# Single-residue variants of a minibinder against a protein adenylyltransferase

Target, a protein adenylyltransferase: MKKTVPNSLTKRSLEEMKALLRQRLPELRQMYGITSLEIFGSWVRGEQTKRSDLDILVEFDPARKISLFDLVSLEQDLSSYLAIPIDLVEKSAVKPALRNRIISEAVSL

Starting design, a minibinder of 66 residues: SMTLEEIIRRIEDAAMEAKYGGIPMDQEEVMRWAKRVLKAMQAGDAEESMYAAGEMLRRLLRVLAQ

The predicted pose of the binder on its target:
């Protein structure tokens, strides 16, 4: 029943976001070669505001040649699908100083 | 002179070279410029598209030169 229609008057919970992402994940794996997709940041800590991005940590199959514009397109597609702003971060590109913090809080779908 | 399409192809080549060569990149900055390019293209703003793509390429080439 909750497949594609967001409730525009009710803030969605983290669990609802995870469920929507889980539903789309097989397509994303096929289209982009995603091997890992996790959520981190304010949404995981319960600190999100109306303006908070959903921070998504992604990994791709190293054999797939994913362009920077593919990354931006994926971010825009997810933002449209979830009806909130998305901040997509590739796991291999996380600066070493931040990696432990992000990985320790990131949650799987 | 280079077209927008040529600049974009060079951006992707440079980014791939840096990534698979193990050269650190600031992904937030790179994605911000890529998003700026895409937004300008969607708006049909040729001048902004060329400016943002040129800046993005220049930054990537600087990363490759370190």
């Amino acid at each position: 029943m909750k497949k594609t229609v967001p409730n525009s008057l009710t803030k969605r919970s983290l669990e609802e976001m995870k469920a929507l992402l889980r539903q789309r994940l097989p397509e994303l794996r096929q289209m982009y070669g995603i091997t890992s997709l996790e959520i981190f940041g304010s949404w995981v800590r319960g600190e999100q505001t109306k303006r908070s991005d959903l921070d998504i940590l992604v990994e791709f199959d190293p054999a797939r040649k994913i362009s920077l514009f593919d990354l931006v397109s994926l971010e825009q597609d997810l933002s449209s699908y979830l009806a909130i702003p998305i901040d997509l971060v590739e796991k291999s590109a996380v600066k070493p100083a931040l990696r432990n913090r992000i990985i320790s809080e990131a949650v799987s779908l | 002179s280079m077209t927008l399409e040529e600049i974009i192809r060079r951006i992707e080549d440079a980014a791939m070279e840096a990534k698979y060569g193990g050269i650190p990149m600031d992904q937030e900055e790179v994605m911000r410029w890529a998003k700026r390019v895409l937004k300008a293209m969607q708006a049909g703003d040729a001048e902004e598209s060329m400016y943002a793509a040129g800046e993005m390429l220049r930054r990537l080439l600087r990363v490759l030169a370190q």

The site comprised two stretches of the target. One ran from a loop (Arg64, Lys65, Ile66, Ser67) into a helix bearing the hydrophobic Leu68, Phe69, Leu71 and Val72, followed by Glu75 and Gln76. The other began with a strand (Asp87, Leu88, Val89, Glu90) and continued through helical Ser92 and Ala93 to Lys95 in a loop.

Nothing here rests on binding measurements; every structure and outcome was computed. Each variant was made from the best design up to that point, called the baseline, and compared with it. The starting design had no reliably predicted position on the target.

1. Lys19Asp reversed a charge in the binder's first helix, where the lysine had no contacts that could be assigned. The variant scored below the baseline and was set aside. It could not be placed reliably on the target either, so contacts did not explain the drop.

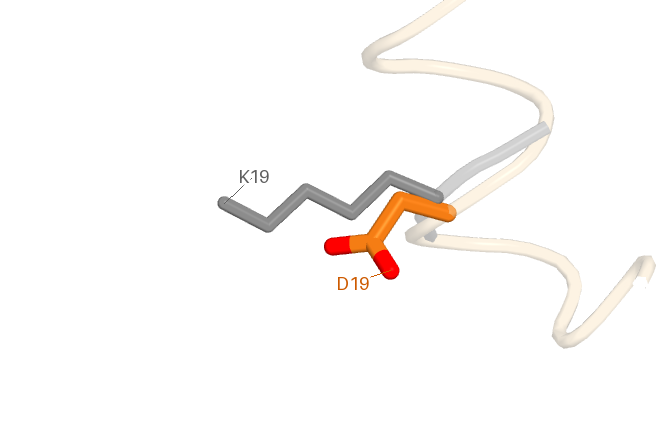
Lys19Asp, with the old binder laid onto the new pose, the old side chain in gray and the new one in orange; target residues, blue in the close-ups, are too distant to appear here. Throughout, dashed lines are the polar contacts of just the one model drawn; the discussion ignores those that don't recur across predictions.

2. Ile11Trp put a large aromatic ring in the first helix, replacing an isoleucine with no established target partner. The edit was predicted to be tolerated, leaving computed binding about level, and the baseline stayed as it was. Trp11 lay against target Phe69, but reaching that ring was apparently not enough to improve the design.

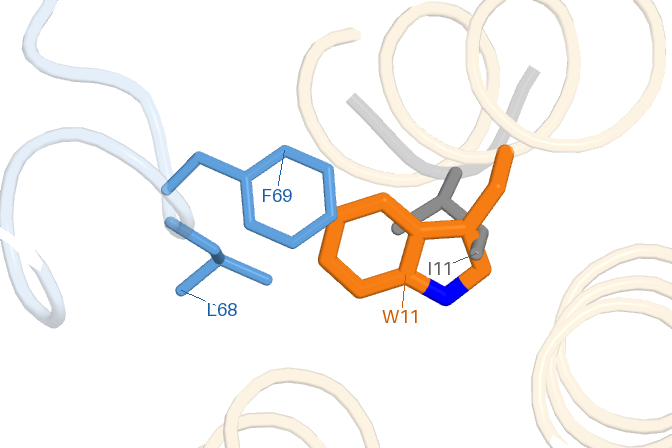
Ile11Trp, shown with target Leu68 and Phe69.

3. Asp26Trp replaced a small acid in the loop between the binder's first two helices. The aspartate's contacts, if any, were unknown in the starting design. Computed binding went down, and the edit was dropped. Neither design had a dependable pose from which to read a cause.

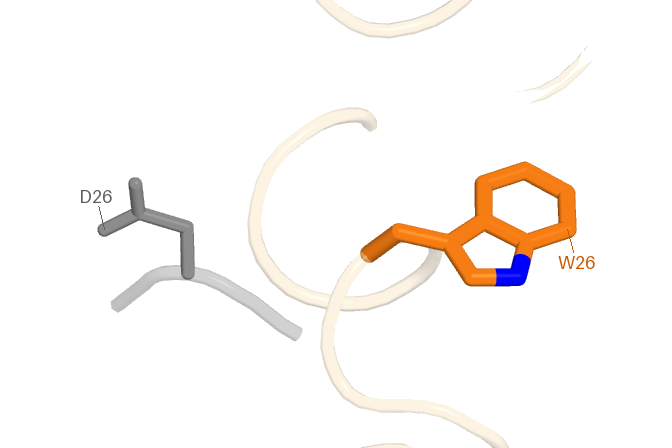
Asp26Trp, with the old binder laid onto the new pose and no target residue near enough to draw.

4. Glu28Gln exchanged an acid for its neutral amide in the second helix, at another position without defined contacts. This variant scored far above the starting design and became the baseline. The binder now took a well-defined position, with Gln28 hydrogen-bonded to the backbone of target Leu88. An amide can donate a hydrogen bond to a strand's carbonyl, which a carboxylate cannot, and removing the charge probably also eased repulsion near target Asp87.

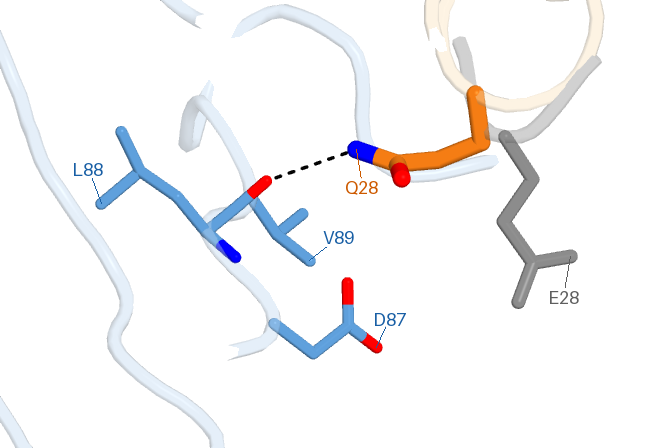
Glu28Gln beside target Asp87, Leu88 and Val89.

5. Ala15Val enlarged a first-helix residue that rested on target Leu68. The edit was computed to be unfavorable and was not kept. Val15 still touched Leu68, but binder Tyr20 lost its hydrogen bond to the backbone of target Ile66, and binder Leu38 left target Phe69. Valine branches right next to the backbone and fits helices poorly, which may have shifted the way the binder sat.

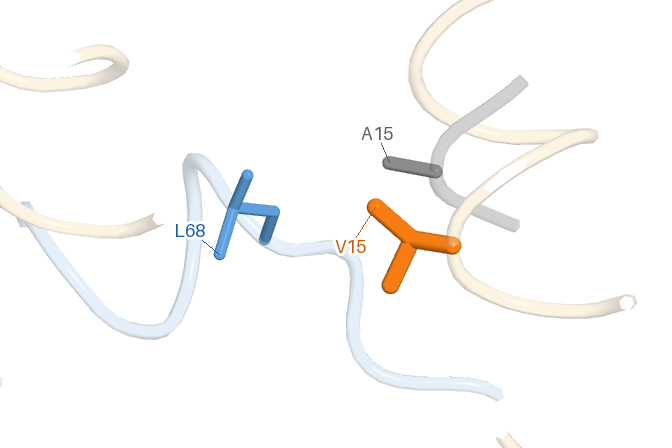
Ala15Val, shown with target Leu68.

6. Asp26Ala removed the loop carboxylate, which in the baseline formed a salt bridge with target Lys95. Computed binding went down sharply, so the aspartate stayed. The variant no longer had a reliable position on the target, suggesting that the charge pair helped to locate the binder. Aspartate may also have supported the shape of the loop leading into the second helix.

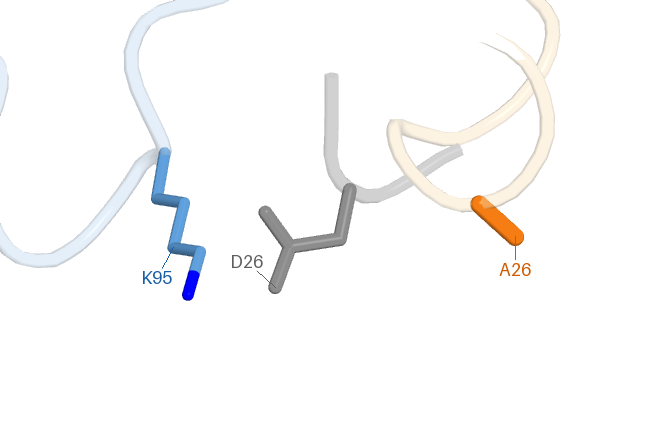
Asp26Ala near target Lys95, with the variant laid onto the earlier design's pose.

7. Ala15Phe placed an aromatic ring where the alanine's methyl group met target Leu68. It was predicted to be highly advantageous, and the baseline became Ala15Phe + Glu28Gln. Phe15 spread across target Ser67, Leu68 and Leu71. Binder Glu12 gained a hydrogen bond to the backbone of target Leu68, while binder Gln28 gained one to target Asp87 and contact with Val89. Binder Ile11 and Met56 both lost touch with target Phe69. The ring probably filled space that alanine left empty and valine could not reach, without valine's crowding of the helix backbone.

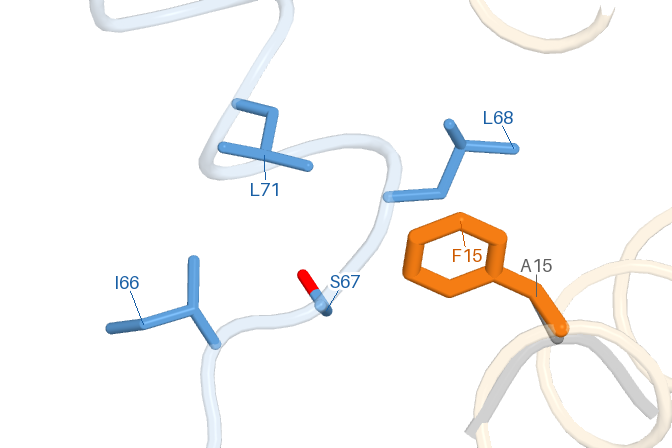
Ala15Phe among target Ile66, Ser67, Leu68 and Leu71.

8. Tyr20Leu changed a first-helix residue that lay against target Lys65 and hydrogen-bonded to the backbone of Ile66. The edit was expected to hurt binding, and tyrosine was retained. Leu20 made no consistent contact with the target. Binder Met16 also came away from target Ile66 and Ser67, and binder Gln28 from target Val89. Tyrosine's reach and hydroxyl group, both absent in leucine, likely held this part of the helix against the target loop.

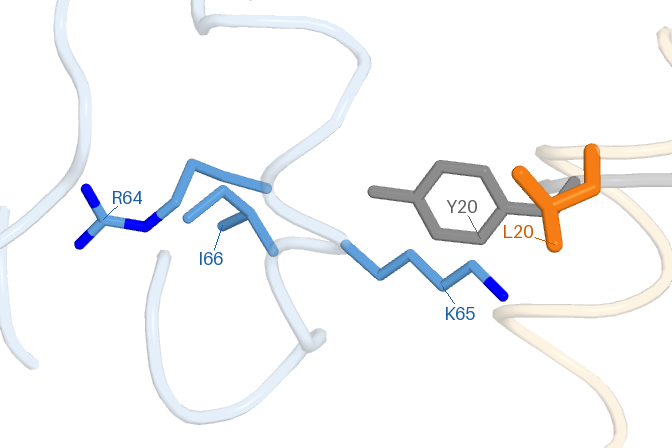
Tyr20Leu beside target Arg64, Lys65 and Ile66.

9. Val30Ala trimmed a second-helix side chain that touched target Leu68. Computed binding went up, making Ala15Phe + Glu28Gln + Val30Ala the baseline. Ala30 kept the Leu68 contact, and binder Gln27 now reached target Leu71. The smaller residue may have let the helix settle closer, and alanine's preference for helices could have contributed.

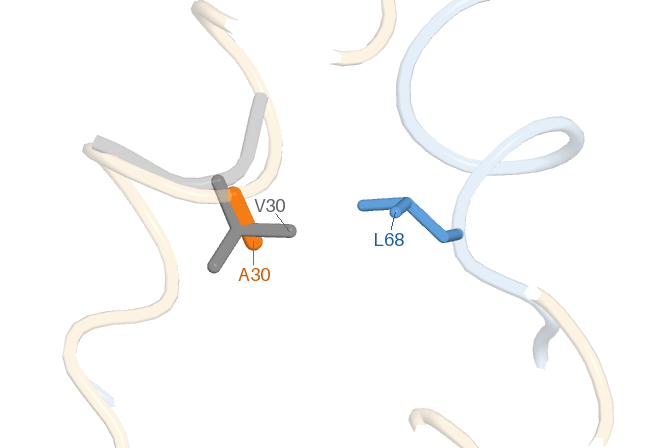
Val30Ala, shown with target Leu68.

10. Gln27Glu put a negative charge on a second-helix residue that contacted target Leu71 and Ala93 and hydrogen-bonded to Glu90. The variant scored far below the baseline and was discarded. No trustworthy pose remained. Since the two side chains are nearly identical in shape, the likely cause was chemical: a hydrogen-bond donor facing Glu90 had become a repelling acid.

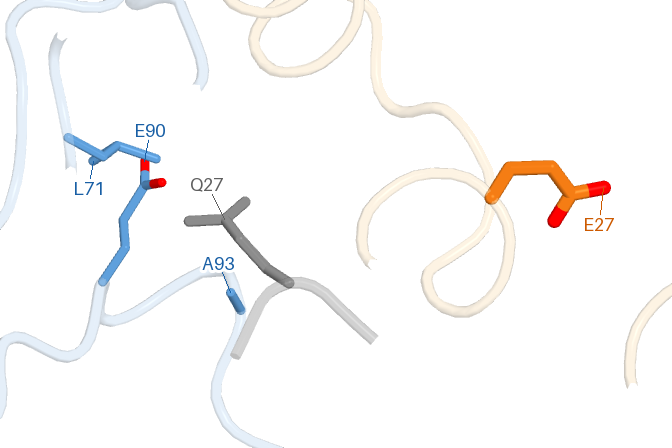
Gln27Glu near target Leu71, Glu90 and Ala93, with the variant laid onto the earlier design's pose.

11. Gln27Ser substituted a short, neutral polar residue for the glutamine that spanned target Leu71, Glu90 and Ala93. This was predicted to be severely damaging, and the baseline stood. Ser27 only grazed Ala93, and binder Gln28 lost its hydrogen bond to the backbone of target Leu88. Serine can donate a hydrogen bond, but it was presumably too short to reach Glu90 or fill glutamine's space.

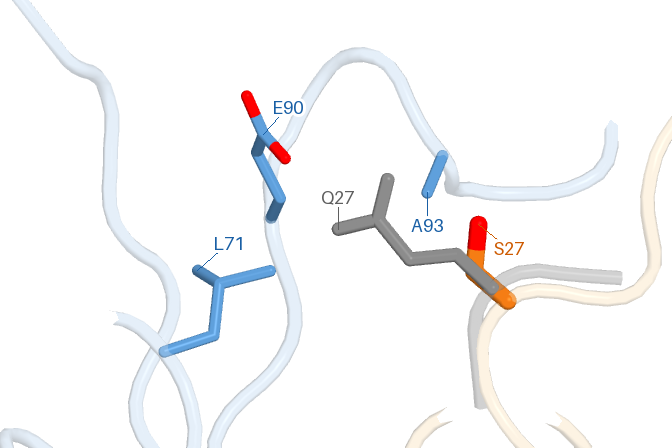
Gln27Ser, shown with target Leu71, Glu90 and Ala93.

12. Gln27Lys brought a positive charge to the position where glutamine bonded to target Glu90 and touched Leu71 and Ala93. The edit was computed to be strongly unfavorable and was not carried forward. Lys27 formed no salt bridge with Glu90 and made only marginal contact with Ala93. Binder Gln28 again lost its bond to target Leu88, and binder Met16 left target Ser67. An opposite charge apparently could not make up for glutamine's length and geometry.

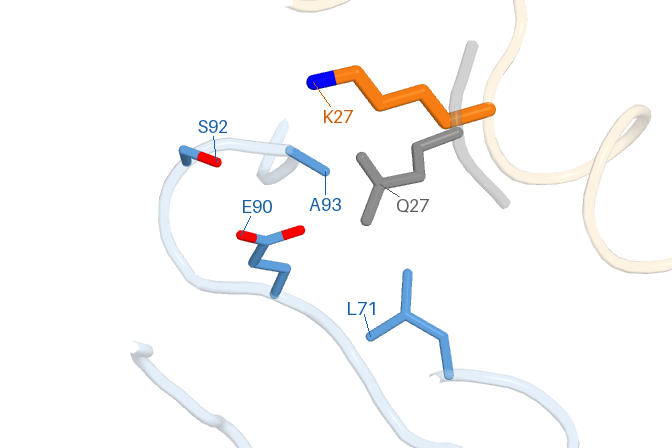
Gln27Lys among target Leu71, Glu90, Ser92 and Ala93.

13. Asp26Trp, now made on the baseline carrying three edits, replaced the salt-bridge partner of target Lys95 with a bulky ring. Computed binding fell steeply, and Asp26 was kept. As with alanine at this position, the binder could not be placed with confidence. The similar results for a small and a large replacement pointed to loss of the aspartate, more than size, as the probable cause.

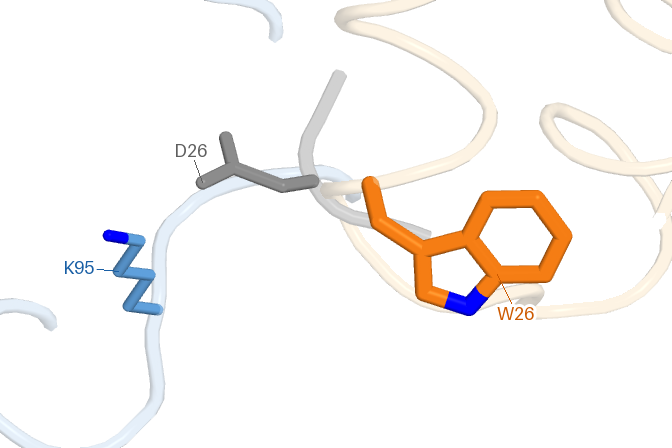
Asp26Trp near target Lys95, with the variant laid onto the earlier design's pose.

14. Glu12Asp shortened a first-helix acid that hydrogen-bonded to target Ser67 and the backbone of Leu68 while leaning on Phe69. The variant scored below the baseline, which was retained. Asp12 kept the Phe69 contact, and binder Ile11 gained one, but the hydrogen bonds were gone. With one methylene fewer, the carboxylate probably fell short of the start of the target helix.

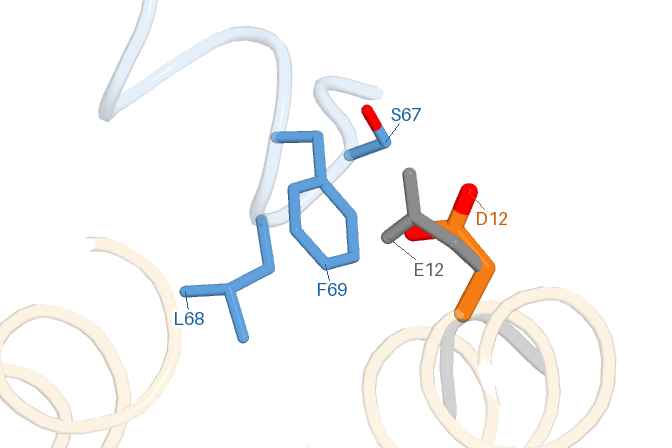
Glu12Asp beside target Ser67, Leu68 and Phe69.

15. Gln27His put an imidazole ring in place of the amide that bonded to target Glu90 alongside Leu71 and Ala93. The edit was expected to hurt binding greatly and was set aside. His27 touched only Ala93. Binder Met31 gained contact with target Glu75, but the bond from binder Gln28 to the backbone of target Leu88 disappeared. The rigid ring likely could not reproduce glutamine's combination of packing and hydrogen bonding, which seemed also to keep Gln28 in position.

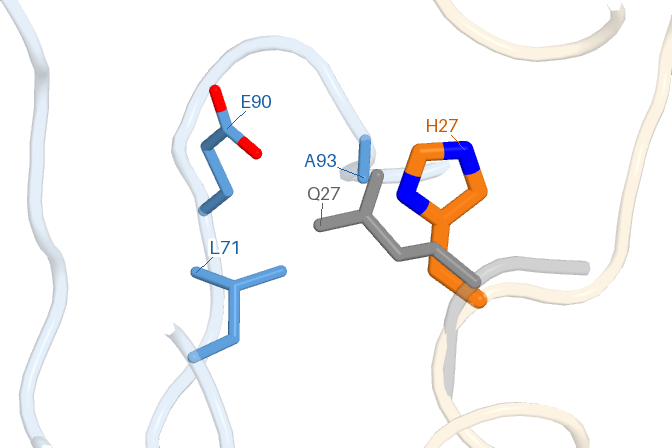
Gln27His, shown with target Leu71, Glu90 and Ala93.

16. Glu12Gln kept the length but removed the charge of the residue that bonded to target Ser67 and the Leu68 backbone and touched Phe69. Computed binding went down, leaving the baseline unchanged. Gln12 still lay against Phe69 but made neither hydrogen bond, while binder Met31 picked up target Glu75. Backbone NH groups at the start of a helix suit a negative acceptor, so this result and the aspartate variant together suggested a need for both charge and reach.

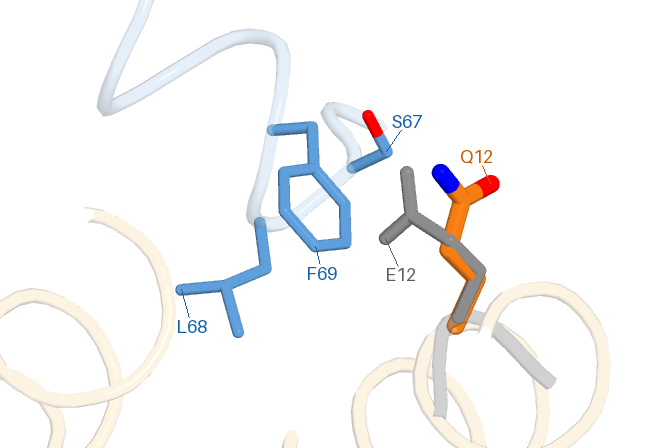
Glu12Gln beside target Ser67, Leu68 and Phe69.

The best design overall was Ala15Phe + Glu28Gln + Val30Ala, from variant 9. It scored far above the starting design, and its interface was predicted with confidence.

Final sequence: SMTLEEIIRRIEDAFMEAKYGGIPMDQQEAMRWAKRVLKAMQAGDAEESMYAAGEMLRRLLRVLAQ

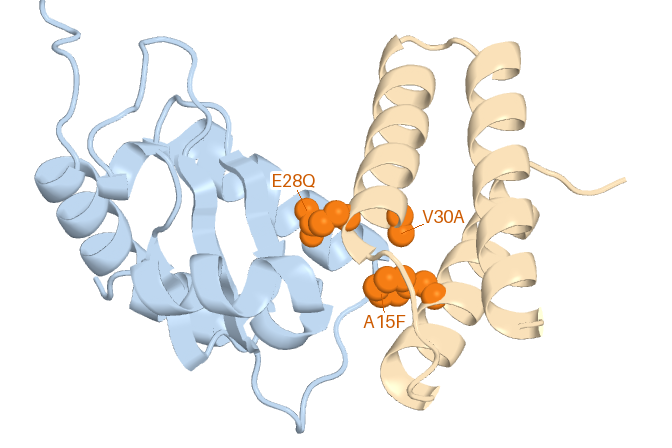
The final complex, with the target in pale blue, the binder in pale orange and the side chains that differ from the start as orange spheres.

The predictions favored a binder that covered the target's hydrophobic helix with side chains of matched size. Around target Leu68, that meant an aromatic ring at binder position 15 and a small alanine at position 30; valine was the poorer choice at both. In the final model, binder Ile8, Met31, Ala34, Leu38 and Met56 completed the cover over target Leu68, Phe69, Leu71 and Val72, and binder Met16 lay along the adjoining loop. Those positions were not varied, so their individual importance remained unknown. Extra bulk at binder position 11 brought no predicted gain in the starting design.

Around this patch, the predictions favored precisely fitting polar groups. Along the target strand, binder Gln27 bonded to Glu90 and binder Gln28 to the Leu88 backbone. At the target loop and the start of the helix, binder Tyr20 bonded to the Ile66 backbone, and binder Glu12 to Ser67 and the Leu68 backbone. Binder Asp26 supplied the acid opposite target Lys95. The final model also paired binder Lys19 with target Glu90 and binder Lys35 with target Glu75, although neither salt bridge was tested in that pose.

The changes most strongly disfavored in the predictions were an acid at binder position 27 or 28, any of the other tested replacements for Gln27, and loss of Asp26. Shortening or neutralizing Glu12, exchanging Tyr20 for leucine and reversing the charge of Lys19 were also expected to hurt binding.